# Designing a minibinder against an AraC/XylS-type helix-turn-helix protein

The target is an HTH araC/xylS-type domain-containing protein from Oceanicoccus sagamiensis.

Target sequence: MLFFIYQKITMTPMTYQQKVKSAIGSTLDFNSLPSQEAVARQLHMSARTLTRRLRAENTSFKQVLDLYIEQMIMPLIDDCQYGIEDVARRSGYATKESFTHAFYRWKGVTPTEYRRRIMLAATG

Starting binder: QRKEFKFFYHIFQFQKNDIPNPEGQKAFEKALEPLEKAIKSGDDKGAKEAYEKAKELYKKIVKKFISQ

Here is the predicted structure of the unmutated complex.
Amino acid sequence: MLFFIYQKITMTPMTYQQKVKSAIGSTLDFNSLPSQEAVARQLHMSARTLTRRLRAENTSFKQVLDLYIEQMIMPLIDDCQYGIEDVARRSGYATKESFTHAFYRWKGVTPTEYRRRIMLAATG
Amino acid sequence: QRKEFKFFYHIFQFQKNDIPNPEGQKAFEKALEPLEKAIKSGDDKGAKEAYEKAKELYKKIVKKFISQ
Repeated sequence: MLFFIYQKITMTPMTYQQKVKSAIGSTLDFNSLPSQEAVARQLHMSARTLTRRLRAENTSFKQVLDLYIEQMIMPLIDDCQYGIEDVARRSGYATKESFTHAFYRWKGVTPTEYRRRIMLAATG
Repeated sequence: QRKEFKFFYHIFQFQKNDIPNPEGQKAFEKALEPLEKAIKSGDDKGAKEAYEKAKELYKKIVKKFISQ
């Protein structure tokens, strides 16, 4: 977060991770996670070249995609309008188990426990 | 179907914030107004048309930034 904010404030060129984030958004079909090959094609480079560029920025395609999906999903989880299973089905993860593992990686708790904690905090 | 377009509307609001420049953000936000209106009025055909237009506009906006 701070790195991307700092880059924007200083008017530096877009980093490769910023370009990847934008390309993920344009290729997302909500039934499956976009592949690194598809994103690299959008950026007019090979997947190998993209890997090298992202490594120079101390990240990877998997890490950028993981963060993108987290940032996309979390407002829907925080807004209790949507069932956890509905959000999981539209996250791009193939199964509820893979979604739950990713969510645990993001927040350190299951989606159900996360919502329970939000509701407890709201009541006080 | 309507629940699906409401879900996509929220995703588009997230994607709007990733657009690098204010003019693009504003143009995309304006394109989402017909989608929201169609969802609220129960116009499933209109919602589908507005969804596809917003999706294509997003692609055009970000293409300029990712192909440099």

All structures and changes in binding here are computed, not measured.

## p.Phe7Tyr + p.Gln15Asn

Q: What do two conservative swaps in the binder's first helix do?

A: They are predicted to be harmless, with no gain. Tyr7 rests against target Leu76 and Arg90, as phenylalanine does, and adds Tyr82. Asn15 preserves the hydrogen bond to the backbone of target Gly25 and forms another with Tyr68. These extra contacts bring no evident benefit, and the starting design remains the current lead.

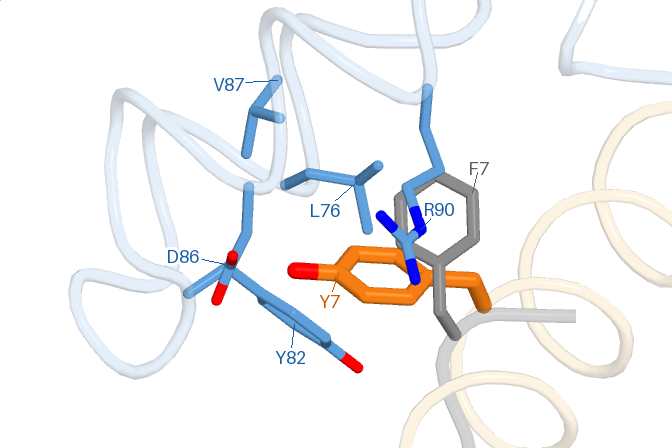
Close-up of p.Phe7Tyr near target Leu76, Tyr82 and Arg90, with the old side chain gray, the new one orange and target residues blue. Here and below, any dashes link polar atoms that lie close in one sampled model; a bond that most other predictions lack is treated as absent in the text.

## p.Lys6Met + p.Phe7Glu

Q: What if the first helix trades a lysine for methionine and a ring for an acid?

A: Computed binding goes down, and the variant is dropped. The model cannot place it confidently, so any explanation is inference. Binder Lys6 only grazes the target, whereas Phe7 covers target Leu76. Glutamate would put a charge against that greasy side chain, near the target's acidic Asp86.

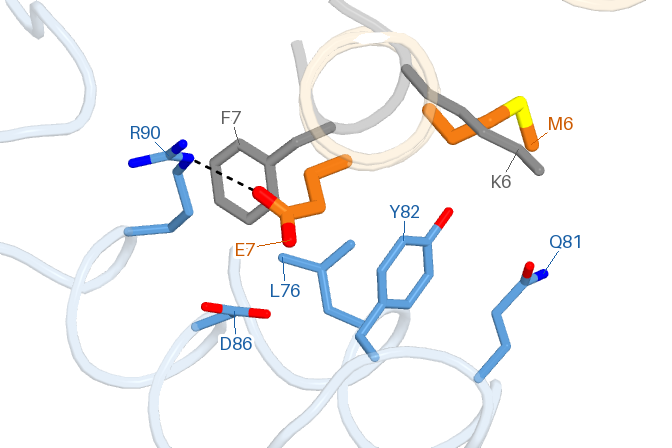
Close-up of p.Lys6Met + p.Phe7Glu with target Leu76, Tyr82, Asp86 and Arg90.

## p.Phe7Met + p.His10Arg

Q: How do flexible side chains fare in place of two rings in the first helix?

A: This variant is predicted to bind better and becomes the current lead. Met7 retains target Leu76 and Arg90 and also reaches Tyr82, Asp86 and Val87. Arg10 gives up histidine's hydrogen bond to target Tyr82, stays against Leu76 and forms a salt bridge with Asp79. Both a closer nonpolar fit and the charge pair are plausible causes, and this variant cannot separate them.

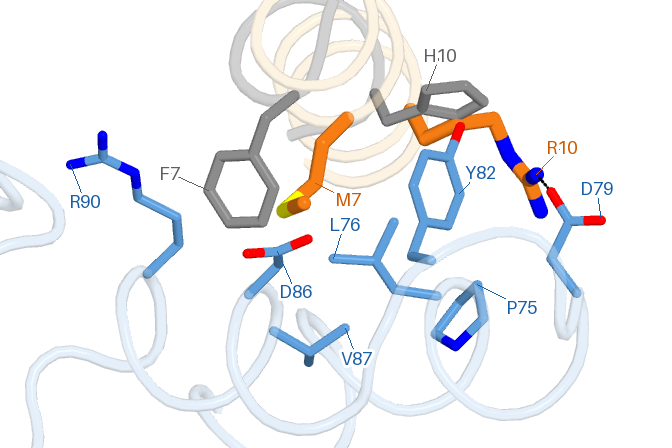
Close-up of p.Phe7Met + p.His10Arg with target Leu76, Asp79, Tyr82, Val87 and Arg90.

## p.Ile66Leu

Q: Does it matter where the side chain branches at the end of the third helix?

A: Predicted binding is about the same, so Ile66 stays. Isoleucine lies against target Gln42 and Leu43, while leucine keeps Leu43 and exchanges Gln42 for Lys19 and Ala23. This patch seems to accept either hydrophobic shape.

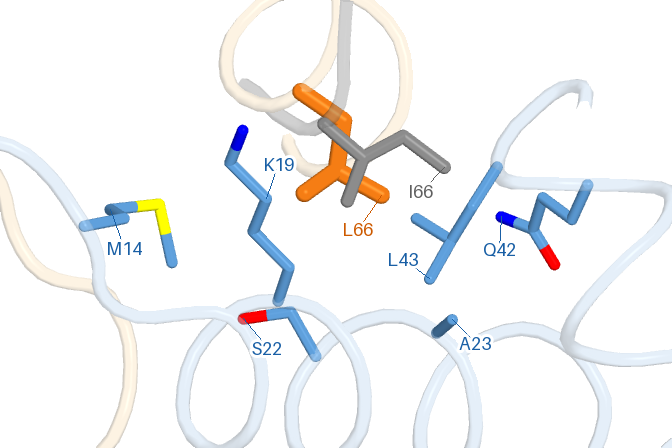
Close-up of p.Ile66Leu with target Lys19, Ala23, Gln42 and Leu43.

## p.Asp18Phe

Q: What happens when an aromatic ring replaces the acid at the end of the first helix?

A: The swap is predicted to be helpful and joins the current lead. Asp18 makes a salt bridge with target Lys21. Phe18 instead leans on that lysine and on Tyr68, with a backbone hydrogen bond to target Ser22. Binder Tyr58 also gains a hydrogen bond to the Ser22 backbone. Covering the lysine's carbon chain and a neighbouring ring is probably worth more than a charge pair competing with water.

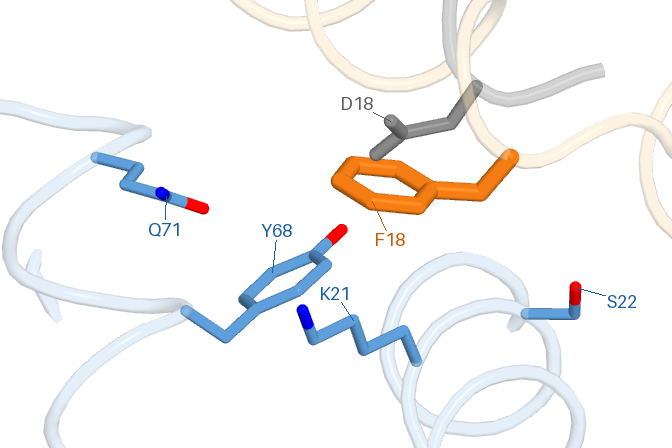
Close-up of p.Asp18Phe with target Lys21, Ser22 and Tyr68.

## p.Val62Ser + p.Gln68Met

Q: What about a hydroxyl in the third helix and a methionine at the binder's tail?

A: The pair comes out behind in the prediction and is set aside. Val62 nestles against target Ser22, while Ser62 hydrogen-bonds to Ser22 and Ser26. Met68 loses the backbone hydrogen bond that Gln68 makes with target Lys19, and binder Phe18 loses its bond to Ser22. The new bonds apparently fail to repay these losses, perhaps because serine must shed water to form them.

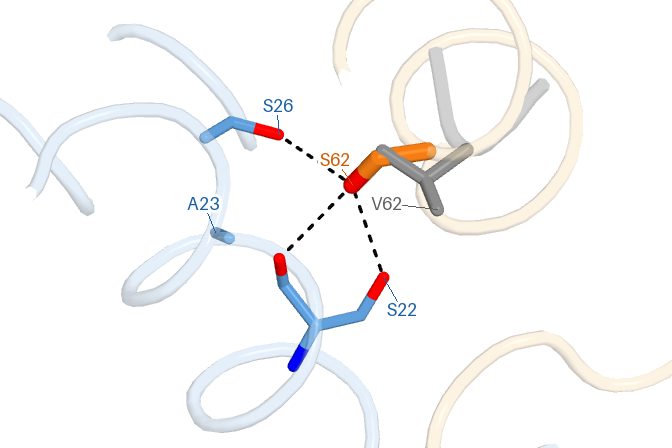
Close-up of p.Val62Ser with target Ser22, Ala23 and Ser26.

## p.Glu4Met + p.Lys6Gly

Q: How does the binder respond to losing two charges near its N-terminus?

A: Computed binding hardly moves, and neither swap is kept. Met4 still touches target Arg90 but cannot make glutamate's salt bridge. Position 6 only brushes target Tyr82, whether lysine or glycine. Neither charge looks essential, though binder Met7 gains contact with target Val87, which could mask a small cost.

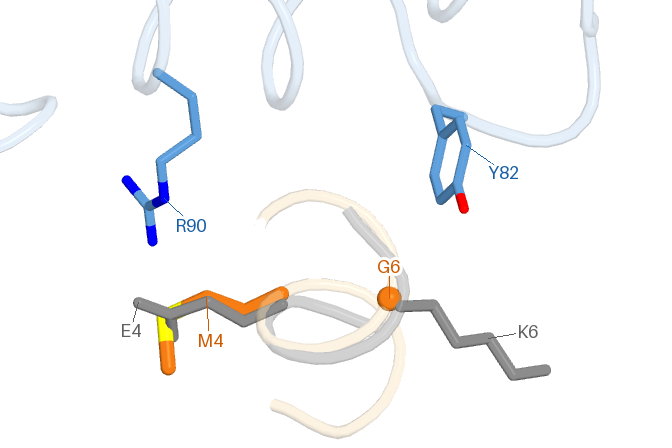
Close-up of p.Glu4Met + p.Lys6Gly with target Tyr82 and Arg90.

## p.Phe8Leu + p.Phe14Gln

Q: Can leucine and glutamine stand in for two phenylalanines of the first helix?

A: The variant is predicted to bind far worse and is discarded. Leu8 meets target Arg90 just as Phe8 does. The bigger change is at 14, where the ring lies across target Tyr68, Gln71 and Met72, and glutamine reaches only Met72 and Pro75. Losing that broad nonpolar face is the likelier cause, although the swaps come together.

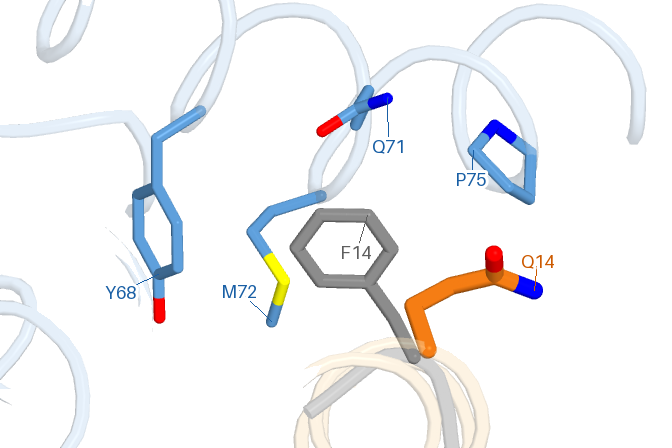
Close-up of p.Phe14Gln with target Tyr68, Gln71, Met72 and Pro75.

## p.Gln15Lys + p.Pro20Glu

Q: What comes of adding charges to the first helix and the loop after it?

A: By the model, this variant is less likely to bind, so the current lead stands. Lys15 hydrogen-bonds to the backbone of target Gly25, which Gln15 only skims in the current lead. Glu20 touches target Met14, as proline does. However, binder Tyr58 loses its bond to target Ser22, and removing proline may loosen the loop.

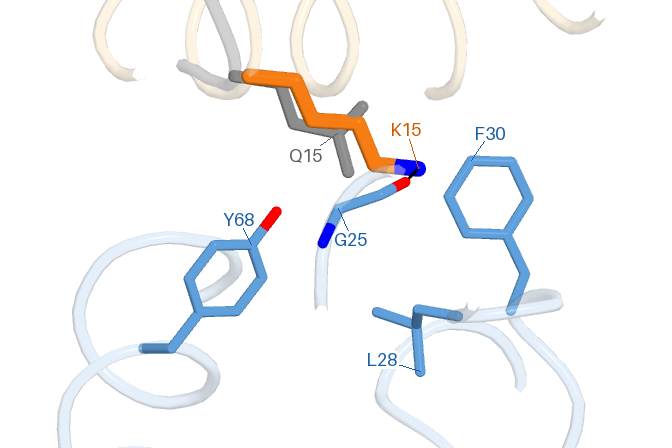
Close-up of p.Gln15Lys with target Gly25, Leu28 and Tyr68.

## p.Lys3Met + p.Ile11Leu

Q: How do methionine at 3 and leucine at 11 suit the first helix?

A: They come out level in the prediction and are not carried forward. Met3 settles against target Tyr82, which lysine scarcely reaches. Leu11 keeps isoleucine's contacts with target Met72 and Leu76 and adds Phe30. This nonpolar surface appears to accept either isomer.

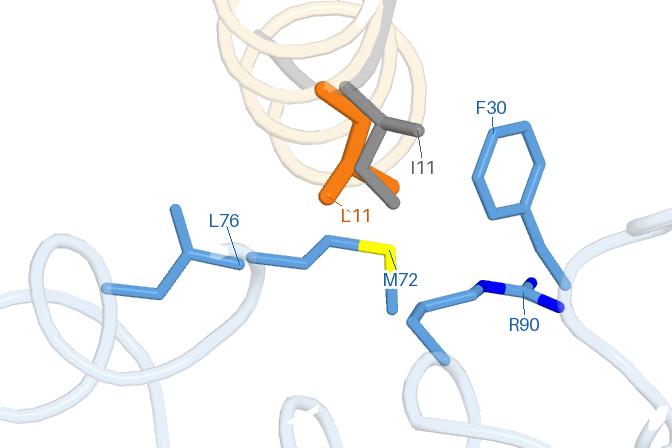
Close-up of p.Ile11Leu with target Phe30, Met72 and Leu76.

## p.Met7Arg + p.Tyr58Asn

Q: What follows from arginine in the first helix and asparagine in the third?

A: Computed binding falls sharply, and the variant is dropped. No reliable pose emerges, so only the old contacts can guide us. Met7 sits among target Leu76, Tyr82, Asp86 and Arg90, where arginine could be hard to bury. Tyr58 covers target Gly25 and Ser26 and bonds to Ser22, a reach asparagine probably lacks. Either swap could be responsible.

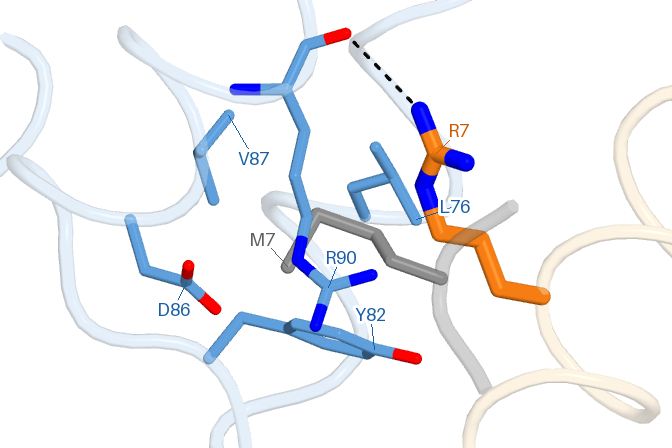
Close-up of p.Met7Arg with target Leu76, Tyr82, Asp86 and Arg90.

## p.Pro20Asp + p.Tyr58Phe

Q: What if the loop takes an aspartate and the binder's Tyr58 loses its hydroxyl?

A: The pair is predicted to be very harmful and is not kept. Phe58 still covers target Gly25 and Ser26 but cannot hydrogen-bond to the Ser22 backbone. Asp20 remains against target Met14, while binder Ile66 loses Lys19. The missing hydroxyl and a more flexible loop are both reasonable suspects.

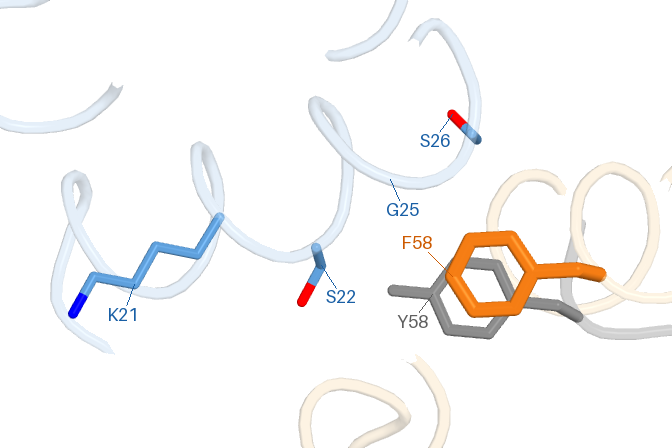
Close-up of p.Tyr58Phe with target Ser22, Gly25 and Ser26.

## p.Ile11Val + p.Pro20Val

Q: How does valine serve at both 11 in the first helix and 20 in the loop?

A: The variant comes out far behind in the prediction, leaving the current lead in place. Val11 touches target Phe30 and Met72 but no longer Leu76, which both isoleucine and leucine reach. Val20 keeps target Met14, and binder Ile66 again loses Lys19. Valine may be too short at 11, but the lost proline could equally be to blame.

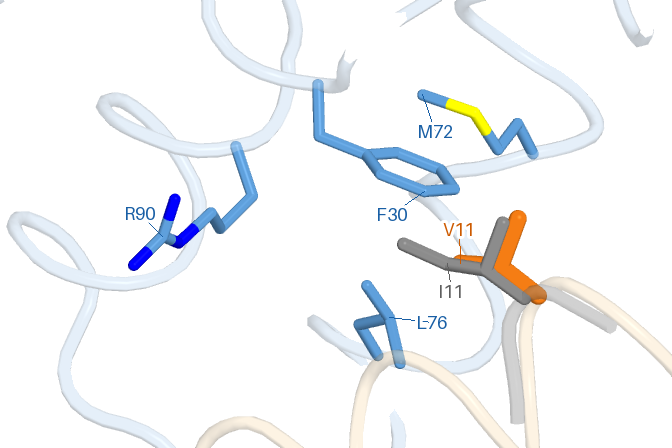
Close-up of p.Ile11Val with target Phe30, Met72 and Leu76.

## p.Phe14Trp + p.Phe65Ile

Q: What about a larger ring in the first helix and one ring fewer in the third?

A: By the model, this variant is much less likely to bind, and it is discarded. Trp14 meets the same target residues as phenylalanine: Tyr68, Gln71 and Met72. Position 65 is marginal to the interface either way, though binder Ile66 loses target Lys19. The contacts do not explain so large a drop. Tryptophan may crowd the site, or Phe65 may support the binder's fold.

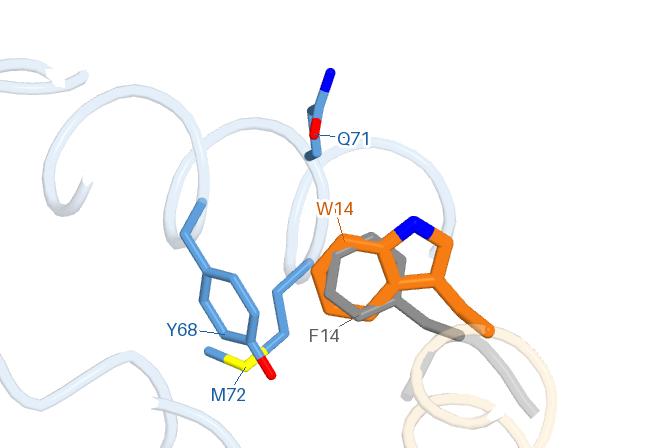
Close-up of p.Phe14Trp with target Tyr68, Gln71 and Met72.

## p.Phe8His + p.Phe14Met

Q: How do histidine and methionine fare at the first helix's positions 8 and 14?

A: Computed binding goes down steeply, so both phenylalanines stay. His8 makes only glancing contact with target Arg90, which Phe8 lies against. The binder's new methionine, like glutamine earlier, trades target Tyr68 and Gln71 for Pro75 while keeping Met72. This suggests that position 14 needs phenylalanine's shape as well as its hydrophobicity, though His8 may share the cost.

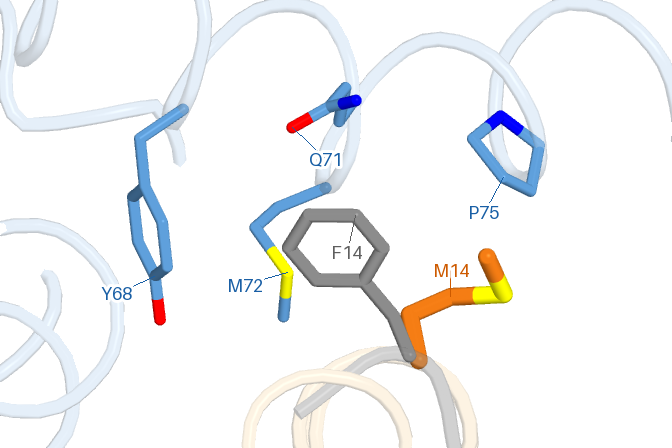
Close-up of p.Phe14Met with target Tyr68, Gln71, Met72 and Pro75.

## p.Val62Lys

Q: What does lysine do at position 62 of the third helix?

A: It is predicted to bind far worse, and Val62 is retained. Valine fits against target Ser22, whereas lysine leaves that residue for Ser26. This swap comes alone, so the effect belongs to position 62. Together with the serine variant, it suggests a spot suited to a compact, nonpolar side chain.

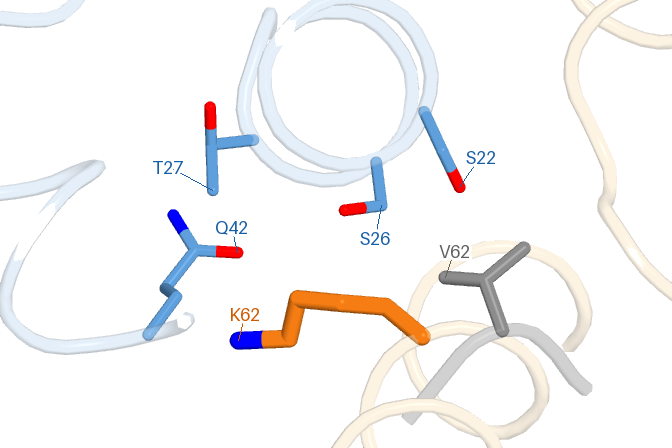
Close-up of p.Val62Lys with target Ser22 and Ser26.

## p.Met7Ser + p.Tyr58Asn

Q: What happens with small polar residues in both the first and third helices?

A: The variant is predicted to be very harmful to binding and is dropped. Again the model finds no convincing placement. Serine is probably too small to replace methionine against target Leu76 and Tyr82, and asparagine removes the ring over Gly25 and Ser26. Both Asn58 variants also change position 7, so the two costs cannot be separated.

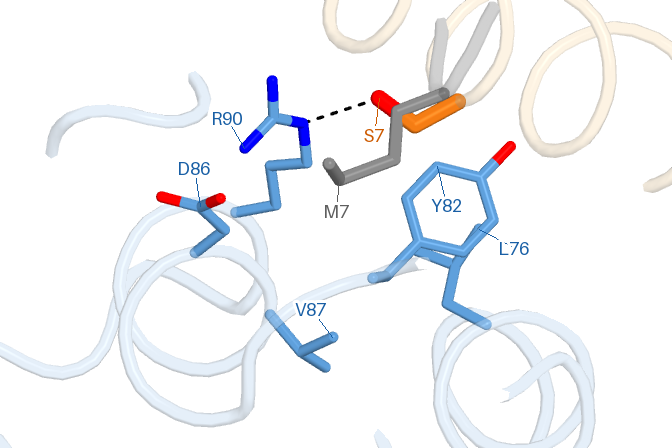
Close-up of p.Met7Ser with target Leu76, Tyr82, Val87 and Arg90.

## p.Phe8Gln + p.Tyr51Lys

Q: What if a ring in the first helix and another in the third give way to long polar side chains?

A: This variant comes out ahead in the prediction and becomes the current lead. Gln8 stays against target Arg90 and adds a hydrogen bond that phenylalanine cannot make. Binder Lys3 gains contact with target Tyr82 and a bond to the Gln81 backbone, although binder Glu4 moves near the like-charged Asp86. Position 51 has no lasting target contact before or after. An amide plausibly suits Arg90, but Lys51 may help indirectly.

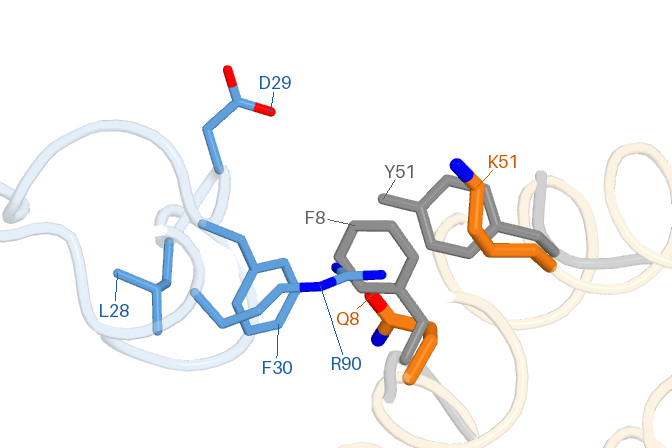
Close-up of p.Phe8Gln + p.Tyr51Lys with target Phe30 and Arg90.

## p.Lys40Asp + p.Lys55Arg

Q: Does changing lysines in the second and third helices make a difference?

A: Predicted binding is essentially unchanged, and the current lead stands. Neither binder lysine holds a steady contact with the target. Nor does Asp40, and Arg55 only brushes target Phe30, so both positions probably lie too far out to matter much.

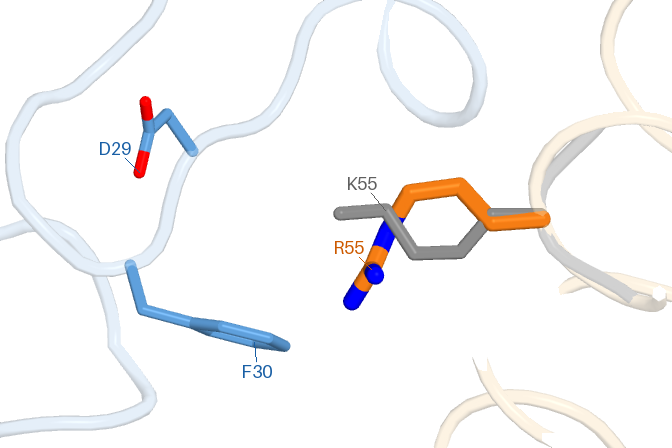
Close-up of p.Lys55Arg with target Asp29 and Phe30.

## The resulting design

The best design carries p.Phe7Met + p.Phe8Gln + p.His10Arg + p.Asp18Phe + p.Tyr51Lys. It is predicted to bind far better than the starting binder, with a confidently modelled interface.

Final binder: QRKEFKMQYRIFQFQKNFIPNPEGQKAFEKALEPLEKAIKSGDDKGAKEAKEKAKELYKKIVKKFISQ

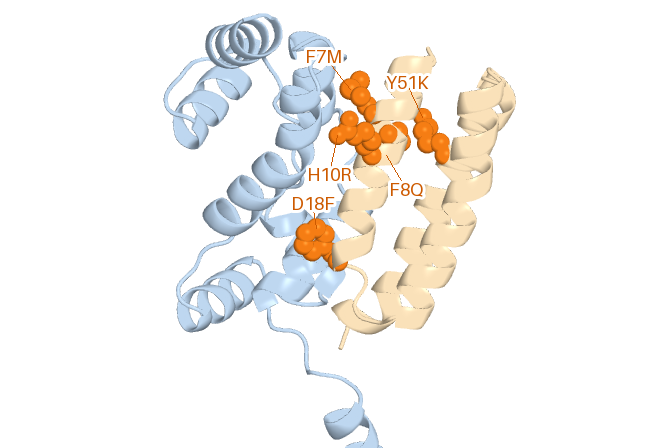
The whole final complex, with the target pale blue, the binder pale orange and side chains that differ from the start as orange spheres.

## What this target wants from a binder

The predictions favor a largely nonpolar face on the binder's first helix: methionine at 7 against target Leu76, Tyr82 and Val87, isoleucine or leucine at 11 against Met72 and Leu76, and phenylalanine at 14 across Tyr68, Gln71 and Met72. Phenylalanine at 18, against target Lys21 and Tyr68, is the one gain traced to a single swap. Alongside this face, they favor Arg10 paired with target Asp79 and Gln8 bonded to Arg90.

In the third helix, they favor Tyr58 over target Gly25 and Ser26 with its bond to Ser22, compact Val62 against Ser22, and isoleucine or leucine at 66 near Leu43. Binder Pro20 is worth keeping in the loop beside target Met14.

The clearest thing to avoid is lysine at 62. Variants with charged or small polar residues at 7, valine at 11, serine at 62, or replacements for Phe14, Pro20 or Tyr58 also fall behind in the prediction, though each carries a second swap. Extra contacts alone do not reliably raise computed binding, so the predictions favor matching each side chain's size and chemistry to its patch of the target.